# Annotated walk-through: fitting an antibody Fv to a helical, charged surface of a DUF3077 protein

## The surface and the starting design

The binder covers a mixed surface: two helical stretches, a short strand and the loops beside them. One part is acidic with a small greasy patch, and another is basic and polar. The target is a DUF3077 domain-containing protein from the *Pseudomonas aeruginosa* group, and the binder is an antibody Fv, with one heavy and one light variable domain. All structures here were computed, and each design's standing was judged from those models; nothing was measured.

Target sequence: MKDITTSEYSFDTCGEASKRQLLLSVKQGIDALDALENAVFLIGSAKEPIFSAAMGEQPLEHNPAWLVHHALQTAEAVIYGVIAGMEDKKEGSK

Starting design, heavy and light chains: VH: EVKLEESGGGLVQPGGSMKLSCVASGFSFIKLIYNWVRQSPEKGLEWVAEIEEDFLKEVTYYAESVKGRFTISSDKSKRSVYLQMNNLRAEDTGIYFCSLYYLNRFYWGQGTLVTVSS VL: QAVVTQESALTTSPGETVTLTCRSSTGDVLSGYQVNWVQEKPDHLFTGLIGGTSIRNPGVPARFSGSLIGDKAALTITGAQTDDEAIYFCALWTGTSLVFGGGTKLTVL

The two are predicted to dock like this:
């Protein structure tokens, strides 16, 4: 695990979505455990407004909903960067 | 290691039908974009169809030359993608490759030959 | 009906740096767009090199790099080797279709 780092992974469609232009990227070379801890924090942060909406305490719509969506999307991208890094290490160790 | 293996090619008469298969392995089965691409001496590499798979959604695209005749589909449980080809024409002859766009990387299979001839 | 244009042939020598380009008839190739590079060797052996404009497939040597130069996508081979002699295709996503260029035959003498 300590030798596993992220690979570059681009995400976050911008502009005309059909063109598949991507705005953001997970940086190559970030320690996998540090990256995954960040992803866990993003997921945890997204869960709280979702739970509040499920309990009927506060609706989740418009800008707050988009922020939750972005947090989850970013966590997902971080995980993909780690997965790609693990796959690249397997190829490199041949 | 990502691997793609096509099958189902062969000889078929004009107007006939054929179904190609591609079995994929060596990756997490999420956010996949599959393509069928064909190669012929006359036209070089020609994209045929694409299926974009996102968790609960599928979106398909087709080259104008095959619209209405070809159908791309997938079976996630079998890690397979298919190309149903109907009303085949001589110009559909070529080597058909399955390709995969996965984690910003582009992977290719070995190809299966389709010959449309009387 | 986008047309993707590549050099038909290029010649280089071992150890030299060579750049292959990929241009779209429908507009500039912008950063972040889906640009893919694939190598074809005999007999119809295709190997993916680059996806997402600049991201190398696992196992692809570091001498291969993808980038943008002006309004074009580029594949640069830094320190070409004799076994890099091959045909190189780029593919661009146009919004509704994937369009391949005609391929560049690279000769390494």

Residues are numbered sequentially along each chain.

On the target, E87, D88 and E91 supply negative charge near Y80, I83 and A84. K19 and R20 supply positive charge, close to Q21 and L22. Y9 and S10 form the strand portion, with S7 and E8 beside them.

In the starting model, the heavy chain met the acidic helix mainly through CDR-H3. Y102 hydrogen-bonded to target E87, R105 formed a salt bridge with D88, and L103 lay against Y9, Y80 and A84. N104 reached Y9 and S10. From CDR-H2, heavy E50 and E52 paired with target R20. The light chain covered the basic side, with Y33 against K19 and Q21 and W93 against K19 and R20, while I55 rested on E8.

This design was the first reference. Each step below altered the current reference, which was replaced only when a variant was predicted to be better.

## Step 1: light L30N, S31T and Y33Q

These three mutations sat in CDR-L1. Light L30 made slight contact with target Q21, S31 hydrogen-bonded to Q21 through its backbone, and Y33 lay against K19 and Q21.

The combination scored below the reference, which was kept. The model gave no dependable placement for the new side chains. Replacing Y33 removed an aromatic surface, a possible contributor, but the three mutations were not separated.

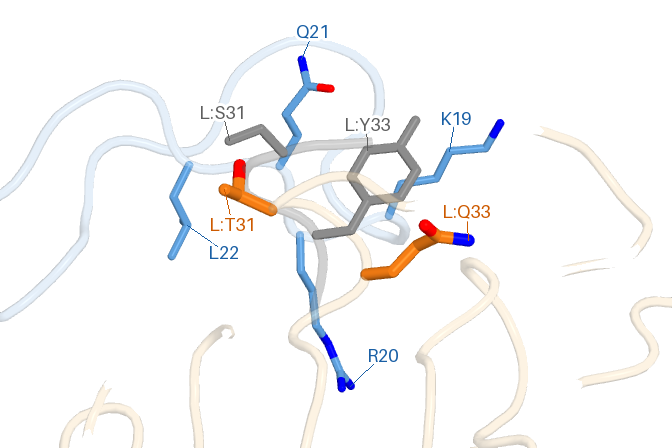
Close-up of light Y33Q and S31T near target K19, R20, Q21 and L22, with old side chains in gray, new ones in orange and target residues in blue. Throughout, dashed lines are the polar contacts of just the one model drawn; the text goes by what most predictions agree on, which may be fewer bonds.

## Step 2: heavy I33E and R105F, light W93F

Heavy I33, in CDR-H1, lightly touched target R20. Heavy R105, in CDR-H3, held the salt bridge with D88. Light W93, in CDR-L3, lay against K19 and R20 and hydrogen-bonded to the backbone of S18.

Predicted binding was far weaker, so the reference stayed. No reliable interface emerged from which to read new contacts. R105F took away the positive charge facing D88, which probably hurt, though its share cannot be isolated.

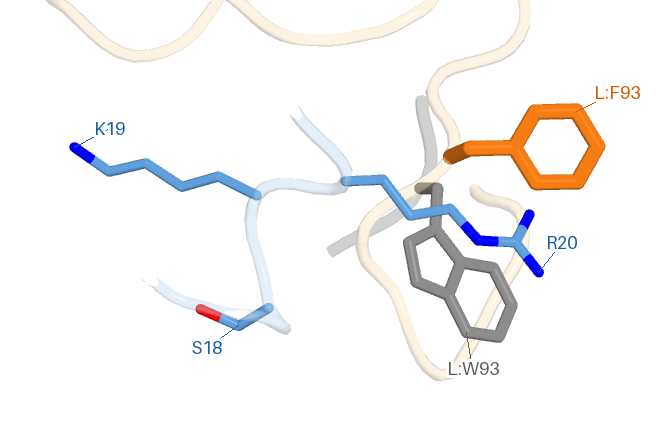
Close-up of light W93F near target S18, K19 and R20.

## Step 3: heavy R105H

This single mutation returned to heavy R105 in CDR-H3 and its salt bridge with target D88.

The predicted effect was negative, and the reference kept its arginine. The position of H105 could not be modelled with confidence. Histidine is smaller than arginine and mostly uncharged at neutral pH, so a weakened attraction to D88 is a likely reason.

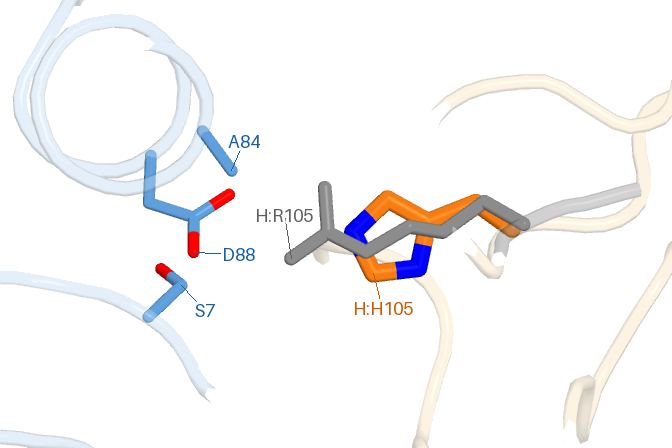
Close-up of heavy R105H near target S7, A84 and D88.

## Step 4: heavy N104Q

Heavy N104, in CDR-H3, lay against target Y9 and S10, and its side chain hydrogen-bonded to the backbone of S10. Glutamine has the same amide group on a side chain one carbon longer.

The variant scored level with the reference, which remained unchanged. Q104 kept all of those contacts, while neighboring L103 lost its contact with Y9. The retained amide plausibly explains why so little changed.

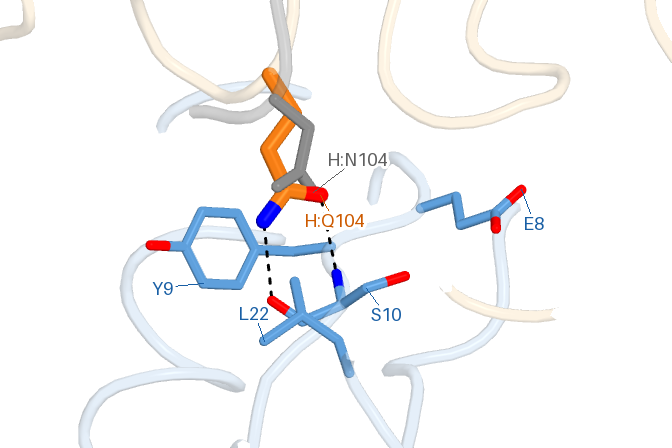
Close-up of heavy N104Q near target E8, Y9, S10 and L22.

## Step 5: heavy I33R and N104S, light S54N

Heavy I33 lightly touched target R20, and heavy N104 held its contacts with Y9 and S10. Light S54, in CDR-L2, made slight contact with E8.

Predicted binding was about the same, and none of the three was carried forward. Heavy R33 now lay against R20 despite their matching positive charges. Heavy S104 kept only a faint contact with Y9, while light N54 gained a hydrogen bond to E8. Gains and losses may have offset one another.

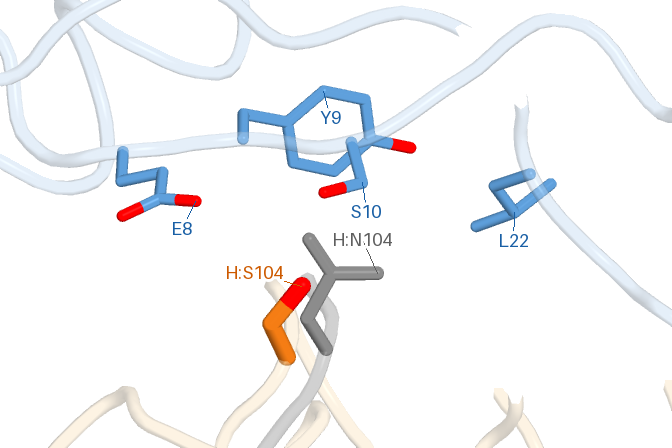
Close-up of heavy N104S near target E8, Y9, S10 and L22.

## Step 6: light W93E

Light W93, in CDR-L3, was tested alone here. It lay against target K19 and R20 and hydrogen-bonded to the backbone of S18. Glutamate would bring a negative charge to this basic area.

The mutation was expected to reduce affinity, and W93 stayed. E93 had no trustworthy position in the model. The loss of a broad aromatic surface apparently outweighed any benefit from opposite charge.

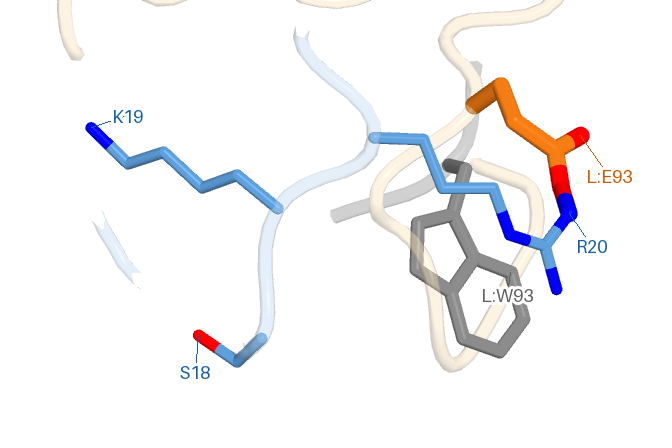
Close-up of light W93E near target S18, K19 and R20.

## Step 7: heavy N104K, light G32T and I55Q

Heavy N104 contacted target Y9 and S10. Light G32, in CDR-L1, shared a backbone-to-backbone hydrogen bond with L22, and light I55, in CDR-L2, rested on E8.

The triple variant scored far below the reference, which was retained. The predicted complex was too uncertain to assign new contacts. I55Q replaced a greasy side chain with a polar one, which may have contributed, but the drop belongs to the group.

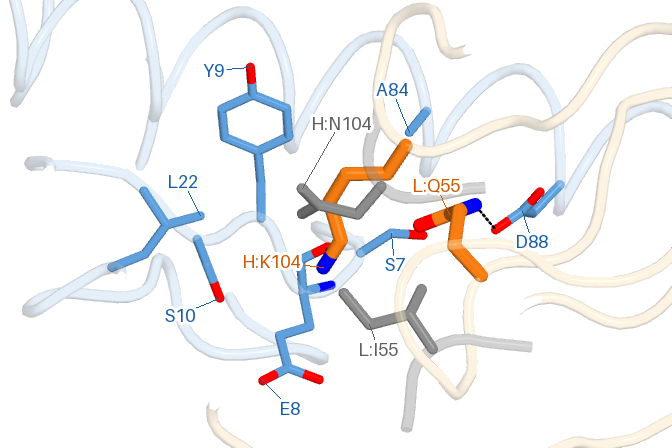
Close-up of heavy N104K and light I55Q near target S7, E8, Y9, S10, L22, A84 and D88.

## Step 8: heavy S28L, F29E and N104Q

Heavy S28 and F29 are in CDR-H1. S28 lightly touched target I83, and F29 had no steady contact with the target. N104Q, seen alone in step 4, was combined with them.

Predicted binding was stronger, and all three mutations entered the new reference. L28 now lay against I83, E29 still made no steady contact, and Q104 kept N104's interactions. Heavy E1 moved out of its unfavorable proximity to E91, and L103 again lost Y9. Greasy contact between L28 and I83 is a reasonable partial explanation. N104Q alone had made no clear difference, but the effects of S28L and F29E were not separated.

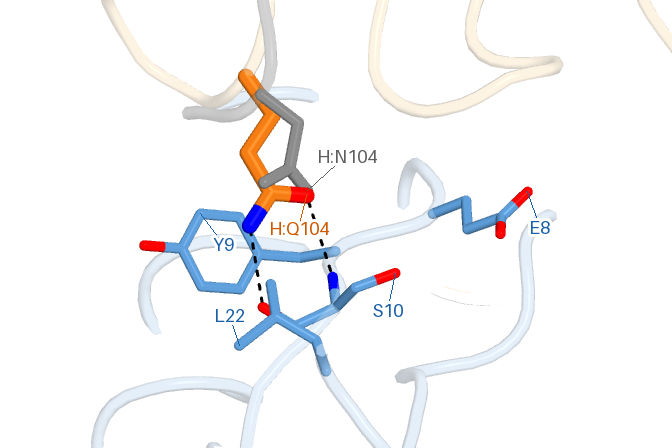
Close-up of heavy N104Q near target E8, Y9, S10 and L22.

## Step 9: heavy L103Y

In the new reference, heavy L103 of CDR-H3 lay against target Y80, I83 and A84. Tyrosine is larger, aromatic and carries a polar hydroxyl.

The single mutation had a strongly negative predicted effect, and L103 was kept. No dependable pose was found for Y103. The greasy patch may have too little room for the bulkier side chain.

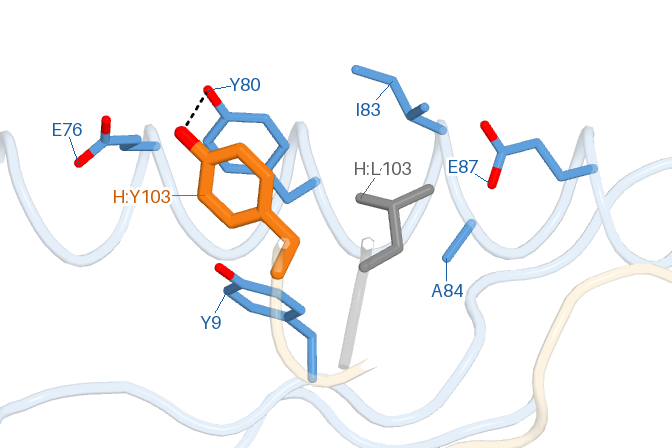
Close-up of heavy L103Y near target Y9, E76, Y80, I83, A84 and E87.

## Step 10: light T94A

Light T94, in CDR-L3, made only slight contact with target K19. Alanine is smaller and lacks the hydroxyl.

The variant was predicted to bind about as well as the reference, which kept T94. A94 lightly touched S18 instead of K19. Exchanging one faint contact for another fits the small effect.

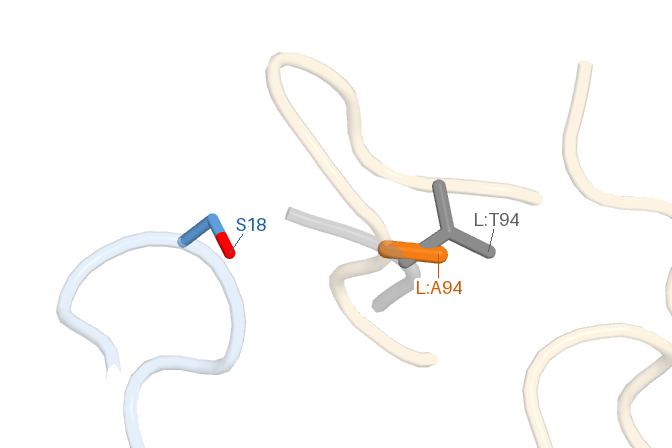
Close-up of light T94A near target S18.

## Step 11: heavy Y102M, light Y33Q and S54N

Heavy Y102, in CDR-H3, lay against target E87 and hydrogen-bonded to it. Light Y33 rested on Q21, and light S54 made slight contact with E8.

Together these mutations scored below the reference, and none was retained. Heavy M102 had no steady contact, light Q33 only grazed K19, and N54 still touched E8 lightly. Light L30 gained contact with Q21, while heavy L28 shifted from I83 to E87. Methionine cannot replace tyrosine's hydroxyl, so the lost hydrogen bond to E87 may be part of the reason.

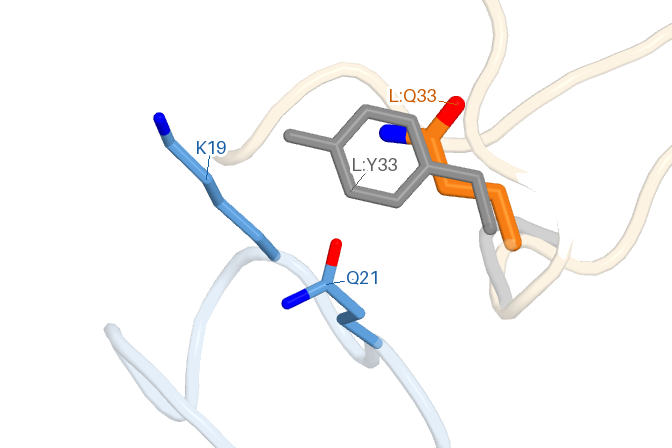
Close-up of light Y33Q near target K19 and Q21.

## Step 12: heavy I30V and Y102I, light I55E

Heavy I30, in CDR-H1, lay against target Y80. Heavy Y102 again contacted E87, and light I55 rested on E8.

The predicted effect was negative, leaving the reference in place. V30 preserved the Y80 contact, but I102 had no steady partner. Light E55 sat near E8 and D88, both also negative, while light S54 gained a hydrogen bond to E8. Charge repulsion around E55 and the loss of Y102's hydrogen bond are both plausible causes, and this combination cannot rank them.

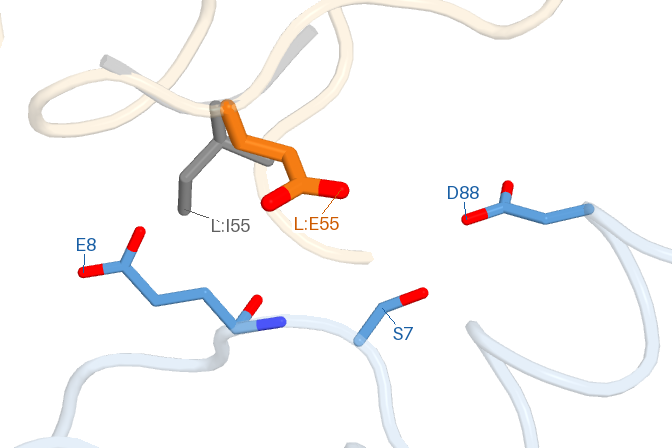
Close-up of light I55E near target S7, E8 and D88.

## Step 13: heavy Y102K, Q104G and R105G

All three mutations were in CDR-H3. Y102 contacted target E87, Q104 contacted Y9 and S10, and R105 formed the salt bridge with D88.

The variant scored far below the reference, and all three original residues were kept. Its binding pose was not predicted reliably. Both glycines removed interacting side chains, a likely shared cause, although the individual contributions remain unknown.

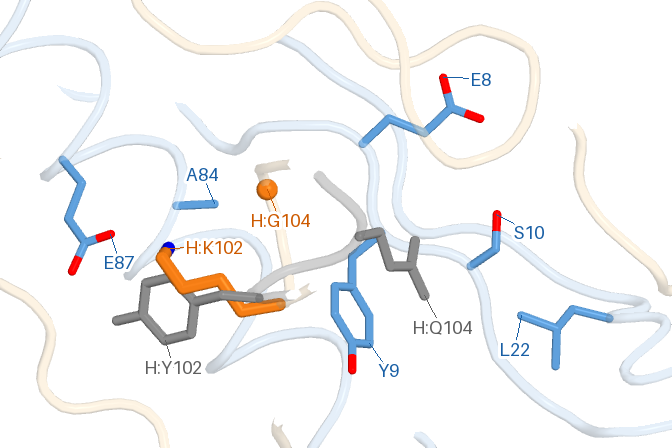
Close-up of heavy Q104G and Y102K, with the variant laid onto the earlier design's pose, near target E8, Y9, S10, L22, A84 and E87.

## Step 14: heavy Y34W, light T94A and T96N

Heavy Y34, in CDR-H1, and light T96, in CDR-L3, had no steady target contact. Light T94 lightly touched target K19.

This combination was expected to enhance affinity, and all three mutations joined the reference. Heavy W34 still made no steady contact, while light A94 and N96 each lightly touched S18. These faint contacts do not fully explain the gain. T94A alone had changed little, so the improvement depended on Y34W, T96N or the combination.

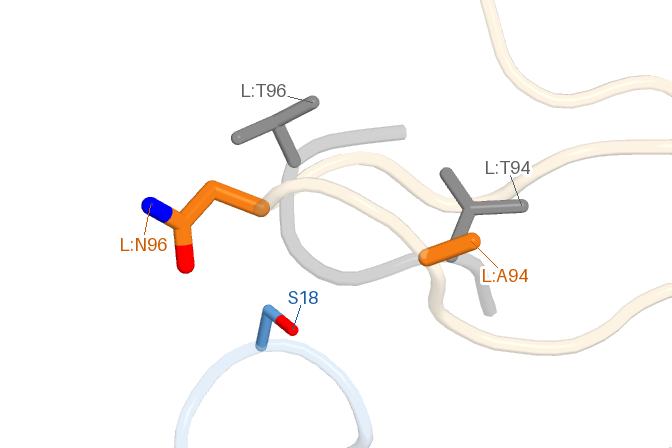
Close-up of light T94A and T96N near target S18.

## Step 15: heavy Y101E

Heavy Y101, in CDR-H3, had no steady contact with the target. The mutation exchanged an aromatic side chain for a negatively charged one.

The variant scored above the reference and replaced it. E101 also made no steady contact, so the interface contacts leave this predicted improvement unexplained.

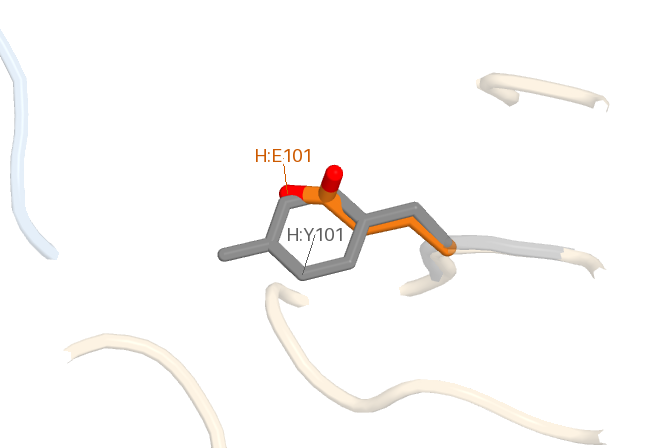
Close-up of heavy Y101E, with no target residue close enough to be drawn.

## Step 16: heavy F55I and R105I, light Y33R

Heavy F55, in CDR-H2, lightly touched target E76 and Y80. Heavy R105 now hydrogen-bonded to S7 as well as forming its salt bridge with D88. Light Y33 lay against K19 and Q21.

Predicted binding was much weaker, and the reference was unchanged. The model did not settle on a credible interface. R105I removed the charge that paired with D88, a probable contributor within this unseparated group.

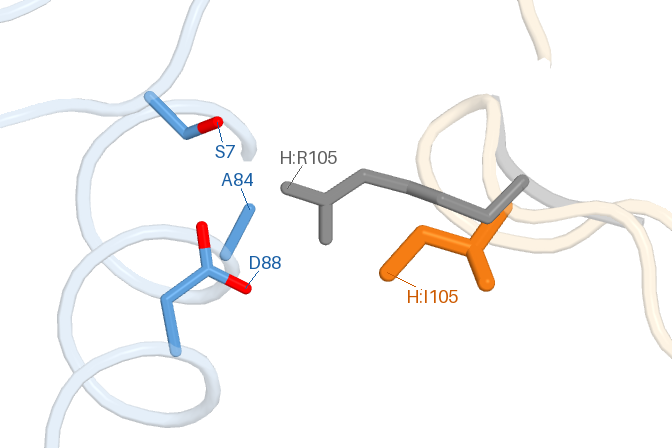
Close-up of heavy R105I, with the variant laid onto the earlier design's pose, near target S7, A84 and D88.

## The overall best design

The best design was the one from step 15. It carried heavy S28L, F29E, Y34W, Y101E and N104Q, together with light T94A and T96N, and was predicted to bind far better than the starting design.

Best design, heavy and light chains: VH: EVKLEESGGGLVQPGGSMKLSCVASGFLEIKLIWNWVRQSPEKGLEWVAEIEEDFLKEVTYYAESVKGRFTISSDKSKRSVYLQMNNLRAEDTGIYFCSLEYLQRFYWGQGTLVTVSS VL: QAVVTQESALTTSPGETVTLTCRSSTGDVLSGYQVNWVQEKPDHLFTGLIGGTSIRNPGVPARFSGSLIGDKAALTITGAQTDDEAIYFCALWAGNSLVFGGGTKLTVL

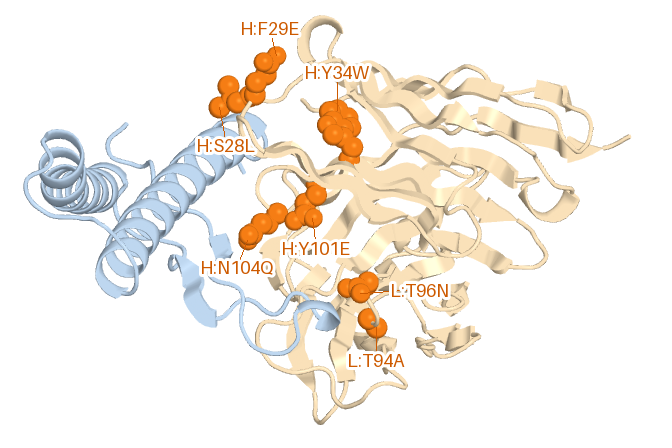
The whole final complex, with the target in pale blue, the binder in pale orange and side chains that differ from the start shown as orange spheres.

## What this target wants from a binder

On the acidic helix, the predictions favor arginine at heavy 105, where it can pair with target D88. Histidine alone was worse, and phenylalanine, glycine and isoleucine all appeared in much weaker combinations. Tyrosine at heavy 102 is also favored, as it both touches and hydrogen-bonds to E87. Methionine, isoleucine and lysine there each accompanied a decline, but always alongside other mutations.

The small greasy patch favors leucine at heavy 103, against Y80, I83 and A84; tyrosine alone was much worse. Leucine at heavy 28 extends this contact to I83, although its benefit was never isolated. At heavy 30, isoleucine lies against Y80, and valine kept that contact within a weaker combination.

Near Y9 and S10, heavy 104 suits an amide side chain. Asparagine and glutamine performed alike when compared directly, and serine was tolerated in one combination. Lysine and glycine appeared only in much weaker groups.

On the basic side, the predictions favor a broad aromatic residue at light 93: glutamate alone was worse, despite its opposite charge. Tyrosine at light 33 looks useful against K19 and Q21, with the caution that its replacements were always tested in company. Light 55 seems best kept greasy beside E8, since glutamine and glutamate both occurred in weaker combinations. Glutamate there also adds negative charge near E8 and D88.

The main things to avoid are losing the positive charge opposite D88, enlarging the side chain at heavy 103 and giving up the aromatic surface at light 93. Positions without direct contact still deserve attention: heavy Y101E was predicted to help on its own, for reasons the contacts do not reveal.